Researcher: The target is adenylyl-sulfate kinase from an unclassified Paenibacillus: MKERNERHIEWHASGITREDREHLNGHQSCILWLTGLSGSGKSTVAAAIEKELFKQRSRAYILDGDNLRHGINGDLGFGPEERSENIRRIGEIAKLLADAGIITIVAAISPYRQDRDKVRASCTPGDFIEVYVQCTMRECERRDPKGLYKKTRTGEIKYFTGISAPYEPRLQAELVLKTDERTVADSVSEVIAFIQRRQLINSSPEEGMDT

The starting minibinder is: DSDALLREFVRLLVRASASDDDDDDDVRRARREQEALGRSFTPEERRDAWELQENFLFLRELRR

Predicted starting complex, target first:
């Protein structure tokens, strides 16, 4: 009598390497991880970066934390472990896209450095590029694009605003984009220049401007 | 009354964040109540609650 087989999960290695995919695409891949406050412009900057990369015929894709909560992360609750699991899942998706040769743009508040650092540590060295989308709390409240700050201004929510007193950021990011001081176009140019300096995408032949 | 539910969620979030001590009975109770409330939300309420929570936590991390 045959014993019932237990299901084995085997990893299937692809015959097409990441290097092969990057060669096919004509550029390398990376993960641009945009972190920052609600209302800081993360999604706006992400969309503009993707649009610019598309114009340059580079393959890019956005992982938006809000969109993912409508699907793959829709099961996650509000506990501390579930918040870390949200970031872990986004990181795993981003790594798969990067392995597929895609410049992956993550837009997520992602408050905890520990969670971001775990994703960074799990990536091929140099793949993870942290981008702090910096906007003062006052400006984020003024913009209030989703009306969330307005909903939270009463009652115990005053504690919320009281802890936003000025202080130094404790972030370790490759780029800081000051969206309260710069245009979207300026922010995009800074990101594109950074990834060009890293030789991840082709530099267009410059029309007489060498720097 | 989605705004009232979101305000209660934020109230619980603030109480659940009052101490890093997982053994604090008040913190543990607030966390359980916050999670239970969160399970009752519509998709739009969950999105708003998630954003509020993440933003609050980000502000705390910037302060530290």
């Amino acid at each position: 009598m045959k014993e019932r087989n237990e299901r084995h999960i085997e990893w299937h290695a692809s015959g097409i390497t990441r290097e092969d995919r990057e060669h096919l695409n004509g550029h390398q891949s990376c993960i641009l991880w945009l972190t920052g406050l609600s209302g800081s412009g993360k999604s706006t900057v992400a969309a503009a970066i993707e649009k610019e990369l598309f114009k340059q015929r580079s393959r890019a894709y956005i992982l938006d934390g809000d969109n993912l909560r409508h699907g793959i992360n829709g099961d996650l609750g509000f506990g501390p472990e579930e918040r870390s699991e949200n970031i872990r899942r986004i990181g795993e998706i981003a790594k798969l896209l990067a392995d597929a040769g895609i410049i992956t743009i993550v837009a997520a508040i992602s408050p905890y450095r520990q969670d971001r650092d775990k994703v960074r540590a799990s990536c091929t060295p140099g793949d993870f590029i942290e981008v702090y989308v910096q906007c003062t709390m006052r400006e984020c409240e003024r913009r209030d694009p989703k009306g969330l700050y307005k909903k939270t201004r009463t009652g115990e929510i005053k504690y919320f605003t009281g802890i936003s007193a000025p202080y130094e950021p404790r972030l370790q990011a490759e780029l800081v984009l000051k969206t309260d001081e710069r245009t979207v176009a300026d922010s995009v140019s800074e990101v594109i220049a950074f990834i060009q300096r890293r030789q991840l995408i082709n530099s267009s032949p410059e029309e007489g401007m060498d720097t | 009354d989605s705004d009232a539910l979101l305000r209660e969620f934020v109230r619980l979030l603030v109480r659940a964040s009052a101490s890093d001590d997982d053994d604090d009975d008040d913190v543990r109770r607030a966390r359980r109540e916050q999670e239970a409330l969160g399970r009752s939300f519509t998709p739009e309420e969950r999105r708003d609650a998630w954003e509020l929570q993440e933003n609050f936590l980000f502000l705390r991390e910037l302060r530290r």

Modeller: Every structure and binding effect here, however plausible, is computed rather than measured.

Researcher: How would you describe the impact of Glu35→Ser, in the binder's second helix, on binding?

Modeller: Positive, the predictions say. Glu35 only grazes the target's Gly79, and serine makes no lasting contact. Elsewhere, binder Arg7 gains a hydrogen bond to the target's Lys151 backbone, while binder Phe41 and Arg64 lose contacts. Any benefit seems indirect. This candidate becomes the baseline.

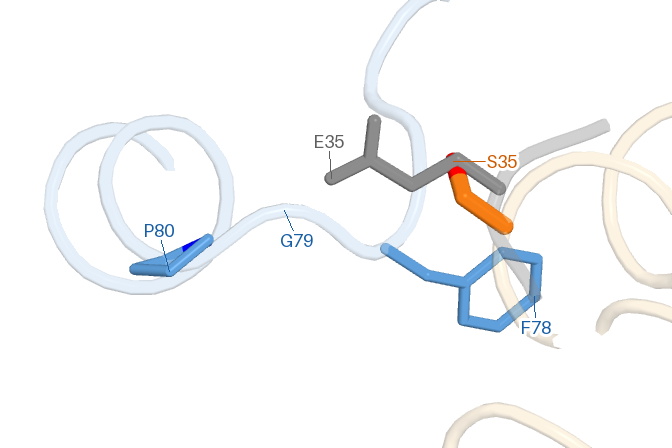
Glu35→Ser near target Phe78, Gly79 and Pro80, with the old side chain gray, the new one orange and target residues blue. Only one of the repeated predictions is pictured each time, with dashes for its possible hydrogen bonds; some don't hold up in repeat predictions, and the text doesn't count them.

Researcher: Will the target be bound less tightly after Arg60→Lys, in the third helix?

Modeller: Yes, less tightly, as modelled. Neither side chain holds a contact with the target, so there is no local explanation, although binder Arg7 loses its new hydrogen bond. Arg60 stays.

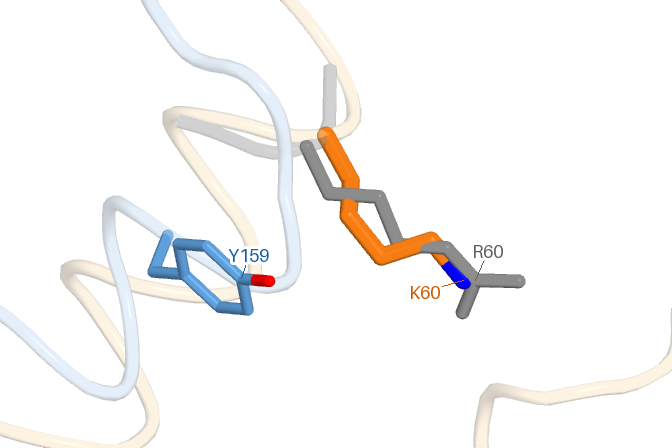
Arg60→Lys near target Tyr159.

Researcher: How does Val14→Glu, in the first helix, alter the interaction?

Modeller: The predicted interaction is greatly diminished, with no reliable placement of the binder. Valine only brushes the target's Tyr159, but a charged group may be hard to accommodate beside that aromatic ring. The baseline stands.

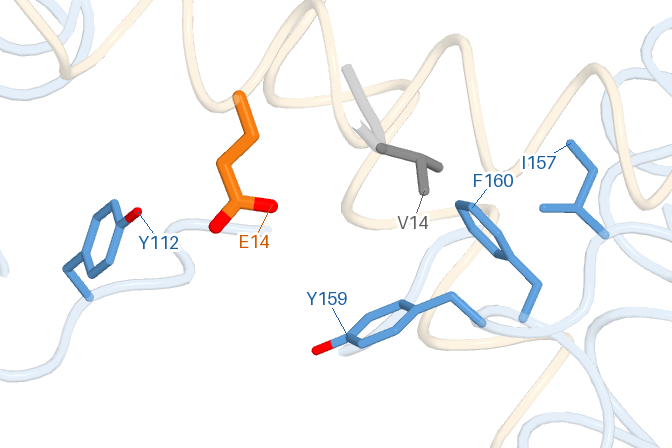
Val14→Glu, laid onto the baseline pose, near target Ile157, Tyr159 and Phe160.

Researcher: Describe the change in predicted affinity from Trp50→Arg, in the third helix.

Modeller: Predicted affinity falls sharply, and no dependable complex emerges. Tryptophan lies against the target's Arg69, Phe78, Arg83 and Asn86. Its broad ring suits aromatic and arginine neighbours, whereas another arginine probably brings repulsion. Trp50 is kept.

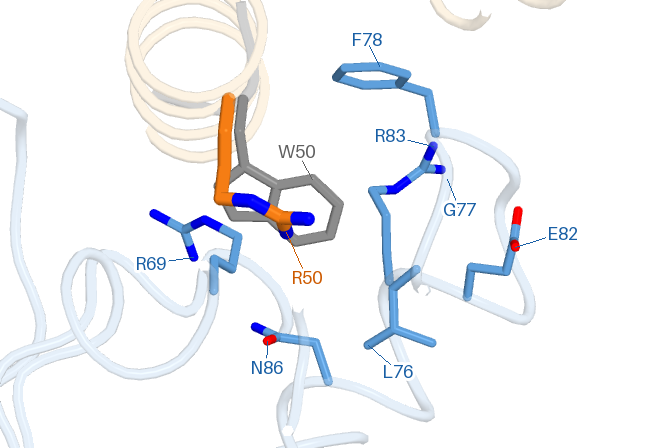
Trp50→Arg, laid onto the baseline pose, among target Arg69, Phe78, Arg83 and Asn86.

Researcher: Would Glu51→Tyr with Leu59→Phe, both in that helix, make the binder worse or better?

Modeller: Much worse, by prediction, and its position becomes uncertain. Glu51 hydrogen-bonds to the target's Ser38 and forms a salt bridge with its Lys146, while Leu59 rests on target Leu37 and Met137. Losing the charge or crowding either site could be responsible. Neither replacement is kept.

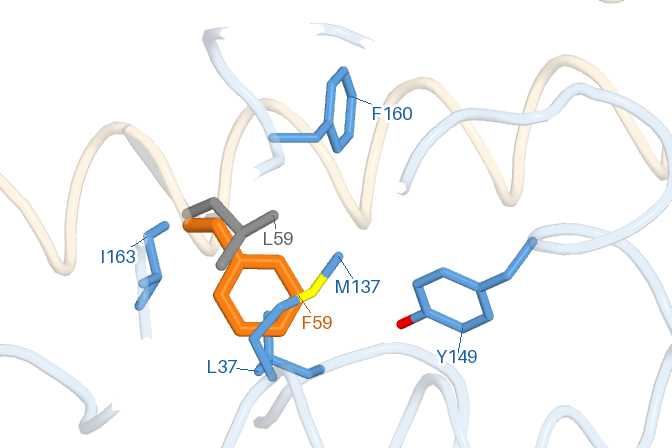
Leu59→Phe, laid onto the baseline pose, near target Leu37, Met137 and Phe160.

Researcher: Is binding lower or higher after Leu6→Met, in the first helix, with Leu59→Glu?

Modeller: It is expected to be lower. Position 6 only skims the target with either residue. Glu59 gives up the target's Leu37 and lies against its Met137 and Phe160, an oily setting for a carboxylate. That is a plausible cause, though the pair cannot be separated. Both leucines stay.

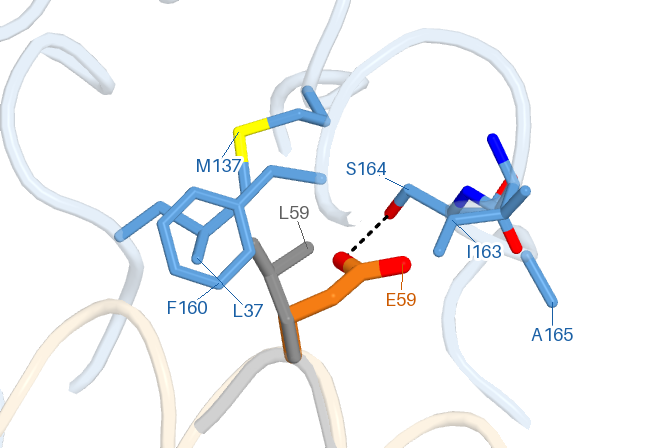
Leu59→Glu near target Leu37, Met137 and Phe160.

Researcher: What impact do Asp48→Ser and Glu51→Leu, in the third helix, have together?

Modeller: Most likely a strongly negative one, with no trustworthy modelled arrangement. In the baseline, Asp48 pairs with the target's Lys151 and Glu51 with its Lys146. Neither new residue can form a salt bridge, which may explain the result. The baseline keeps both acids.

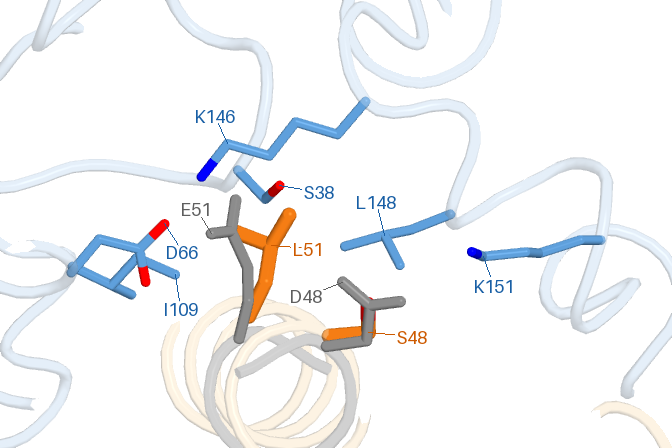
Asp48→Ser and Glu51→Leu, laid onto the baseline pose, near target Ser38, Lys146, Leu148 and Lys151.

Researcher: Will the target be held less tightly after Ala49→Asn and Leu57→Met, in the same helix?

Modeller: Yes, far less tightly in the prediction, which finds no convincing fit. Ala49 sits against the target's Phe78, and Leu57 against its Arg83, Pro111 and Tyr112. Asparagine adds polar bulk and methionine trades a branched shape for a flexible one, so either might spoil the packing. Both are dropped.

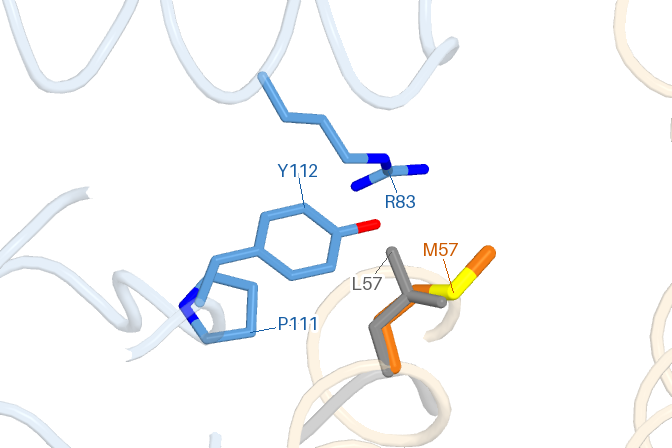
Leu57→Met near target Arg83, Pro111 and Tyr112.

Researcher: How does Phe58→Tyr, one residue further along, alter the interaction?

Modeller: It leaves the predicted interaction essentially unaltered. Both rings nestle among the target's Thr35, Gly36, Leu37, Ile109, Pro111 and Tyr132. Tyrosine adds a hydrogen bond to target Thr35 and touches Ser110, but perhaps that only repays the cost of taking its hydroxyl out of water. Phe58 remains.

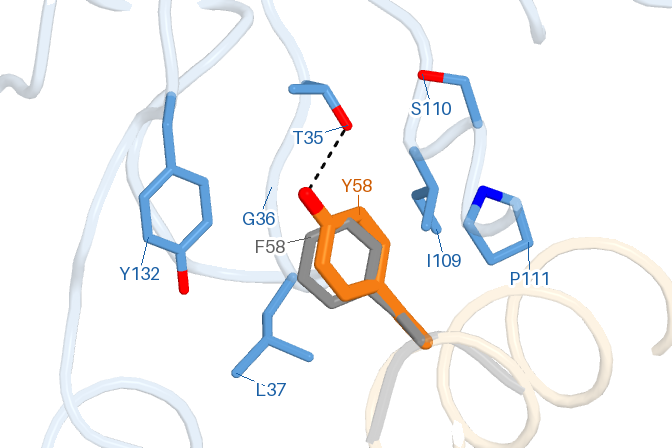
Phe58→Tyr among target Thr35, Leu37, Ile109, Ser110, Pro111 and Tyr132.

Researcher: What happens to predicted affinity with Glu61→Gly, near the end of that helix?

Modeller: Predicted affinity falls. Glutamate leans on the target's Tyr112, and glycine has no side chain to preserve that contact. It may also loosen the helix. The baseline is unchanged.

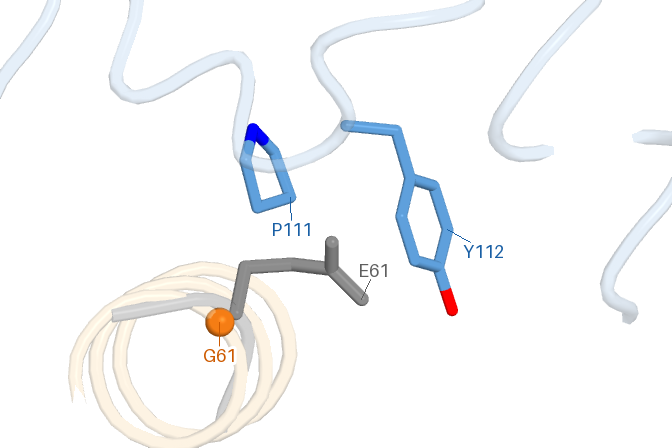
Glu61→Gly near target Pro111 and Tyr112.

Researcher: Would Glu54→Lys, midway along the helix, make the binder worse or better?

Modeller: Far worse, as computed, with no settled binding position. Glu54 lies against the target's Ile109 and Pro111 without a salt bridge. The target's Arg83 is nearby, however, so a positive charge may be unwelcome. Glu54 stays.

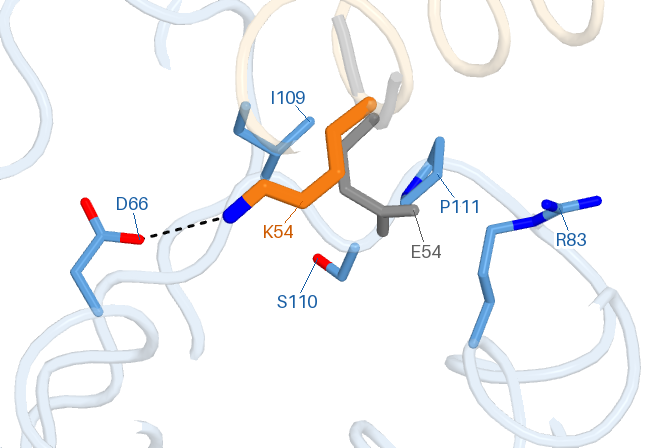
Glu54→Lys near target Arg83, Ile109 and Pro111.

Researcher: Is binding lower or higher after Arg7→Glu, in the first helix, with Phe58→Lys?

Modeller: Much lower, by prediction, and the binder shifts. Glu7 trades the hydrogen bond to the target's Lys151 backbone for a backbone hydrogen bond and salt bridge with its Arg153. Lys58 hydrogen-bonds to target Thr35, but loses Gly36 and Tyr132 and brings positive charge near Arg116. Losing the ring is the likelier cause, though it is not isolated. Neither is adopted.

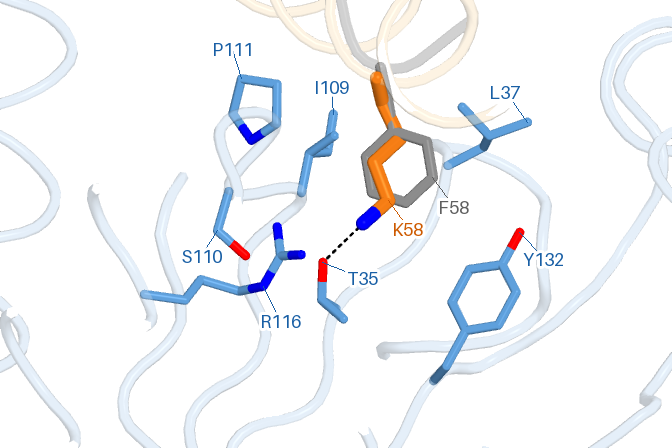
Phe58→Lys among target Thr35, Leu37, Ile109, Pro111, Arg116 and Tyr132.

Researcher: How would you describe the impact of Val10→Met and Phe56→Tyr, in the first and third helices?

Modeller: Strongly negative, according to the predictions. Position 10 moves from the target's Ile157 to its Thr152. Position 56 keeps target Phe160 but exchanges Tyr159 for Ile163. Larger side chains may disturb the fit along this loop and helix, though the contacts do not clearly explain so large a drop. The baseline stands.

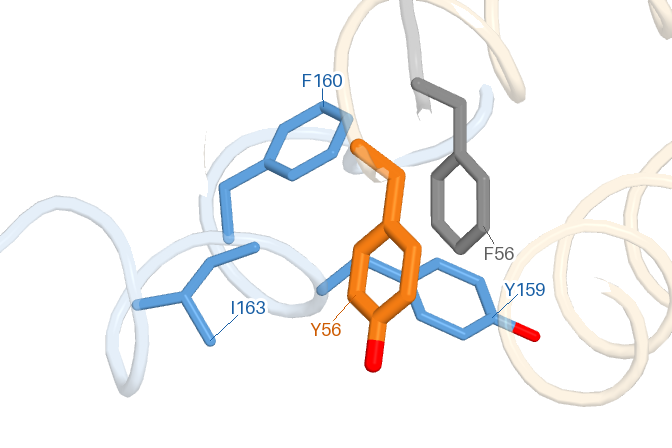
Phe56→Tyr near target Tyr159, Phe160 and Ile163.

Researcher: Will the target be bound less tightly after Leu57→Glu alone?

Modeller: Yes, much less tightly, as modelled, and the binder cannot be placed with confidence. Glutamate might seem a partner for the target's Arg83, but leucine also covers its Pro111 and Tyr112. That nonpolar packing probably matters more, and Leu57 is retained.

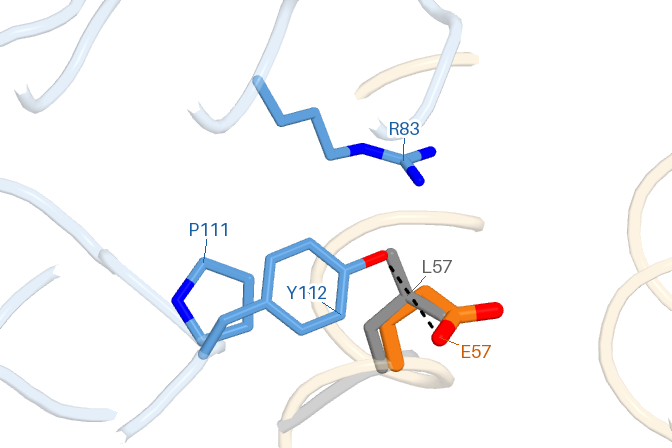
Leu57→Glu near target Arg83, Pro111 and Tyr112.

Researcher: How does Glu54→Arg alter the interaction?

Modeller: The computed interaction is greatly diminished. Arginine still touches the target's Ile109 and Pro111, but binder Trp50 loses contact with target Arg83. Together with the lysine result, this suggests that a long, positive side chain does not suit the site. Glu54 is kept.

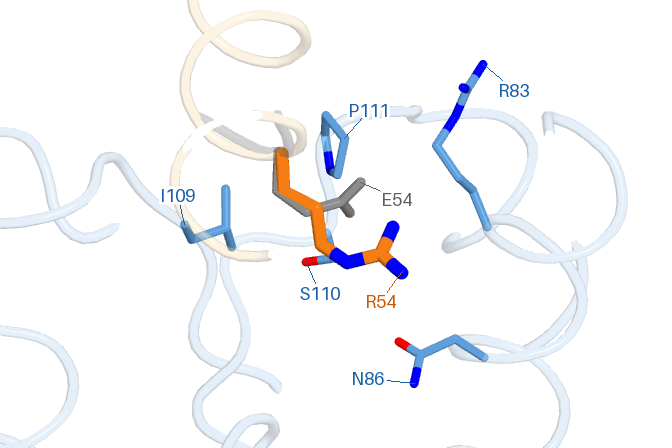
Glu54→Arg near target Arg83, Asn86, Ile109 and Pro111.

Researcher: Describe the change in predicted affinity from Asn55→Thr with Arg63→Ala, both in the third helix.

Modeller: Predicted affinity rises. Threonine keeps asparagine's hydrogen bond to the target's Ser38 backbone, gives up the one to Tyr149, and settles against Leu37 and Phe160, which may suit its methyl group. Alanine only grazes target Ile163, where arginine rested. Elsewhere, binder Arg11 gains a salt bridge with target Glu156, while binder Glu51 loses some packing. Neither replacement can take sole credit, and both enter the baseline.

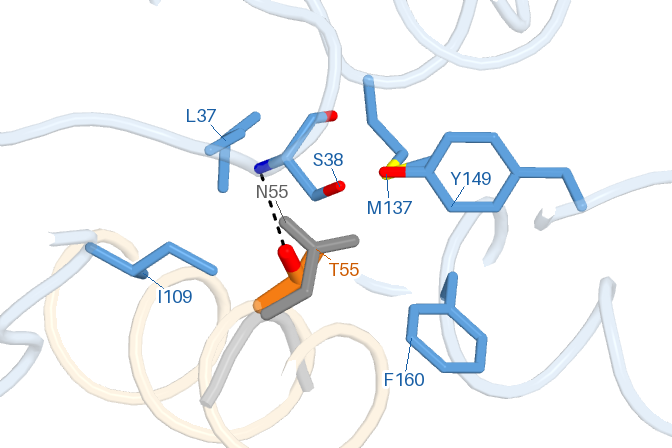
Asn55→Thr near target Leu37, Ser38, Tyr149 and Phe160.

Researcher: On that baseline, would Ser35→Glu with Trp50→Arg make the binder worse or better?

Modeller: Worse, the predictions say. The restored Glu35 sits near the target's similarly charged Glu82. Arg50 keeps touching target Phe78 and hydrogen-bonds to the Leu76 and Gly77 backbone, but it loses Arg83 and Asn86 and puts its charge beside Arg69. Both changes may contribute, since the earlier single replacements favored serine and tryptophan. Neither is kept.

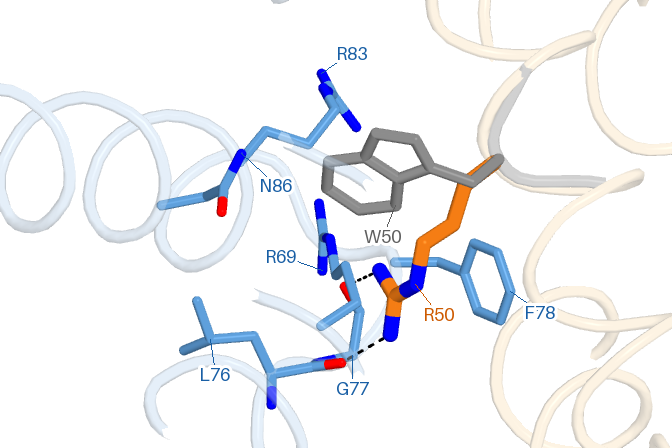
Trp50→Arg among target Arg69, Leu76, Gly77, Phe78, Arg83 and Asn86.

Researcher: Which candidate is best overall?

Modeller: The one carrying Glu35→Ser, Asn55→Thr and Arg63→Ala, which is predicted to bind better than the start, with a confidently modelled interface: DSDALLREFVRLLVRASASDDDDDDDVRRARREQSALGRSFTPEERRDAWELQETFLFLRELAR

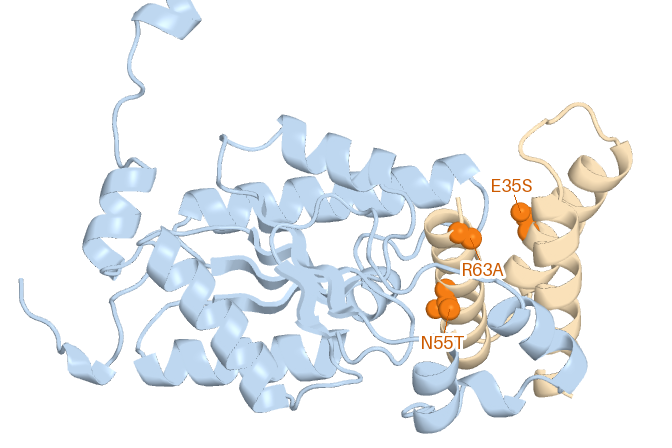
The final complex, with the target pale blue, the binder pale orange and side chains that differ from the start as orange spheres.

Researcher: What does this target want from a binder?

Modeller: The predictions favor an interface carried by the binder's third helix, with the first helix in support. They favor tryptophan at 50 against the target's Phe78 and neighbouring arginines, leucine at 57 over its Pro111 and Tyr112, and phenylalanine or tyrosine at 58 among its Leu37, Ile109 and Tyr132. Glutamate is preferred to lysine or arginine at 54, and to glycine at 61.

Paired replacements give less certain support for acids at 48 and 51 facing the target's Lys151 and Lys146, for nonpolar Val10, Ala49, Phe56 and Leu59 on the binder, and for threonine at 55 with alanine at 63. Away from direct contact, serine is favored at 35 and arginine at 60.

The predictions argue against positive charge at 50 and 54, and against acids at 14, 57 and probably 59. New hydrogen bonds or salt bridges seem a poor exchange for well-fitted nonpolar packing.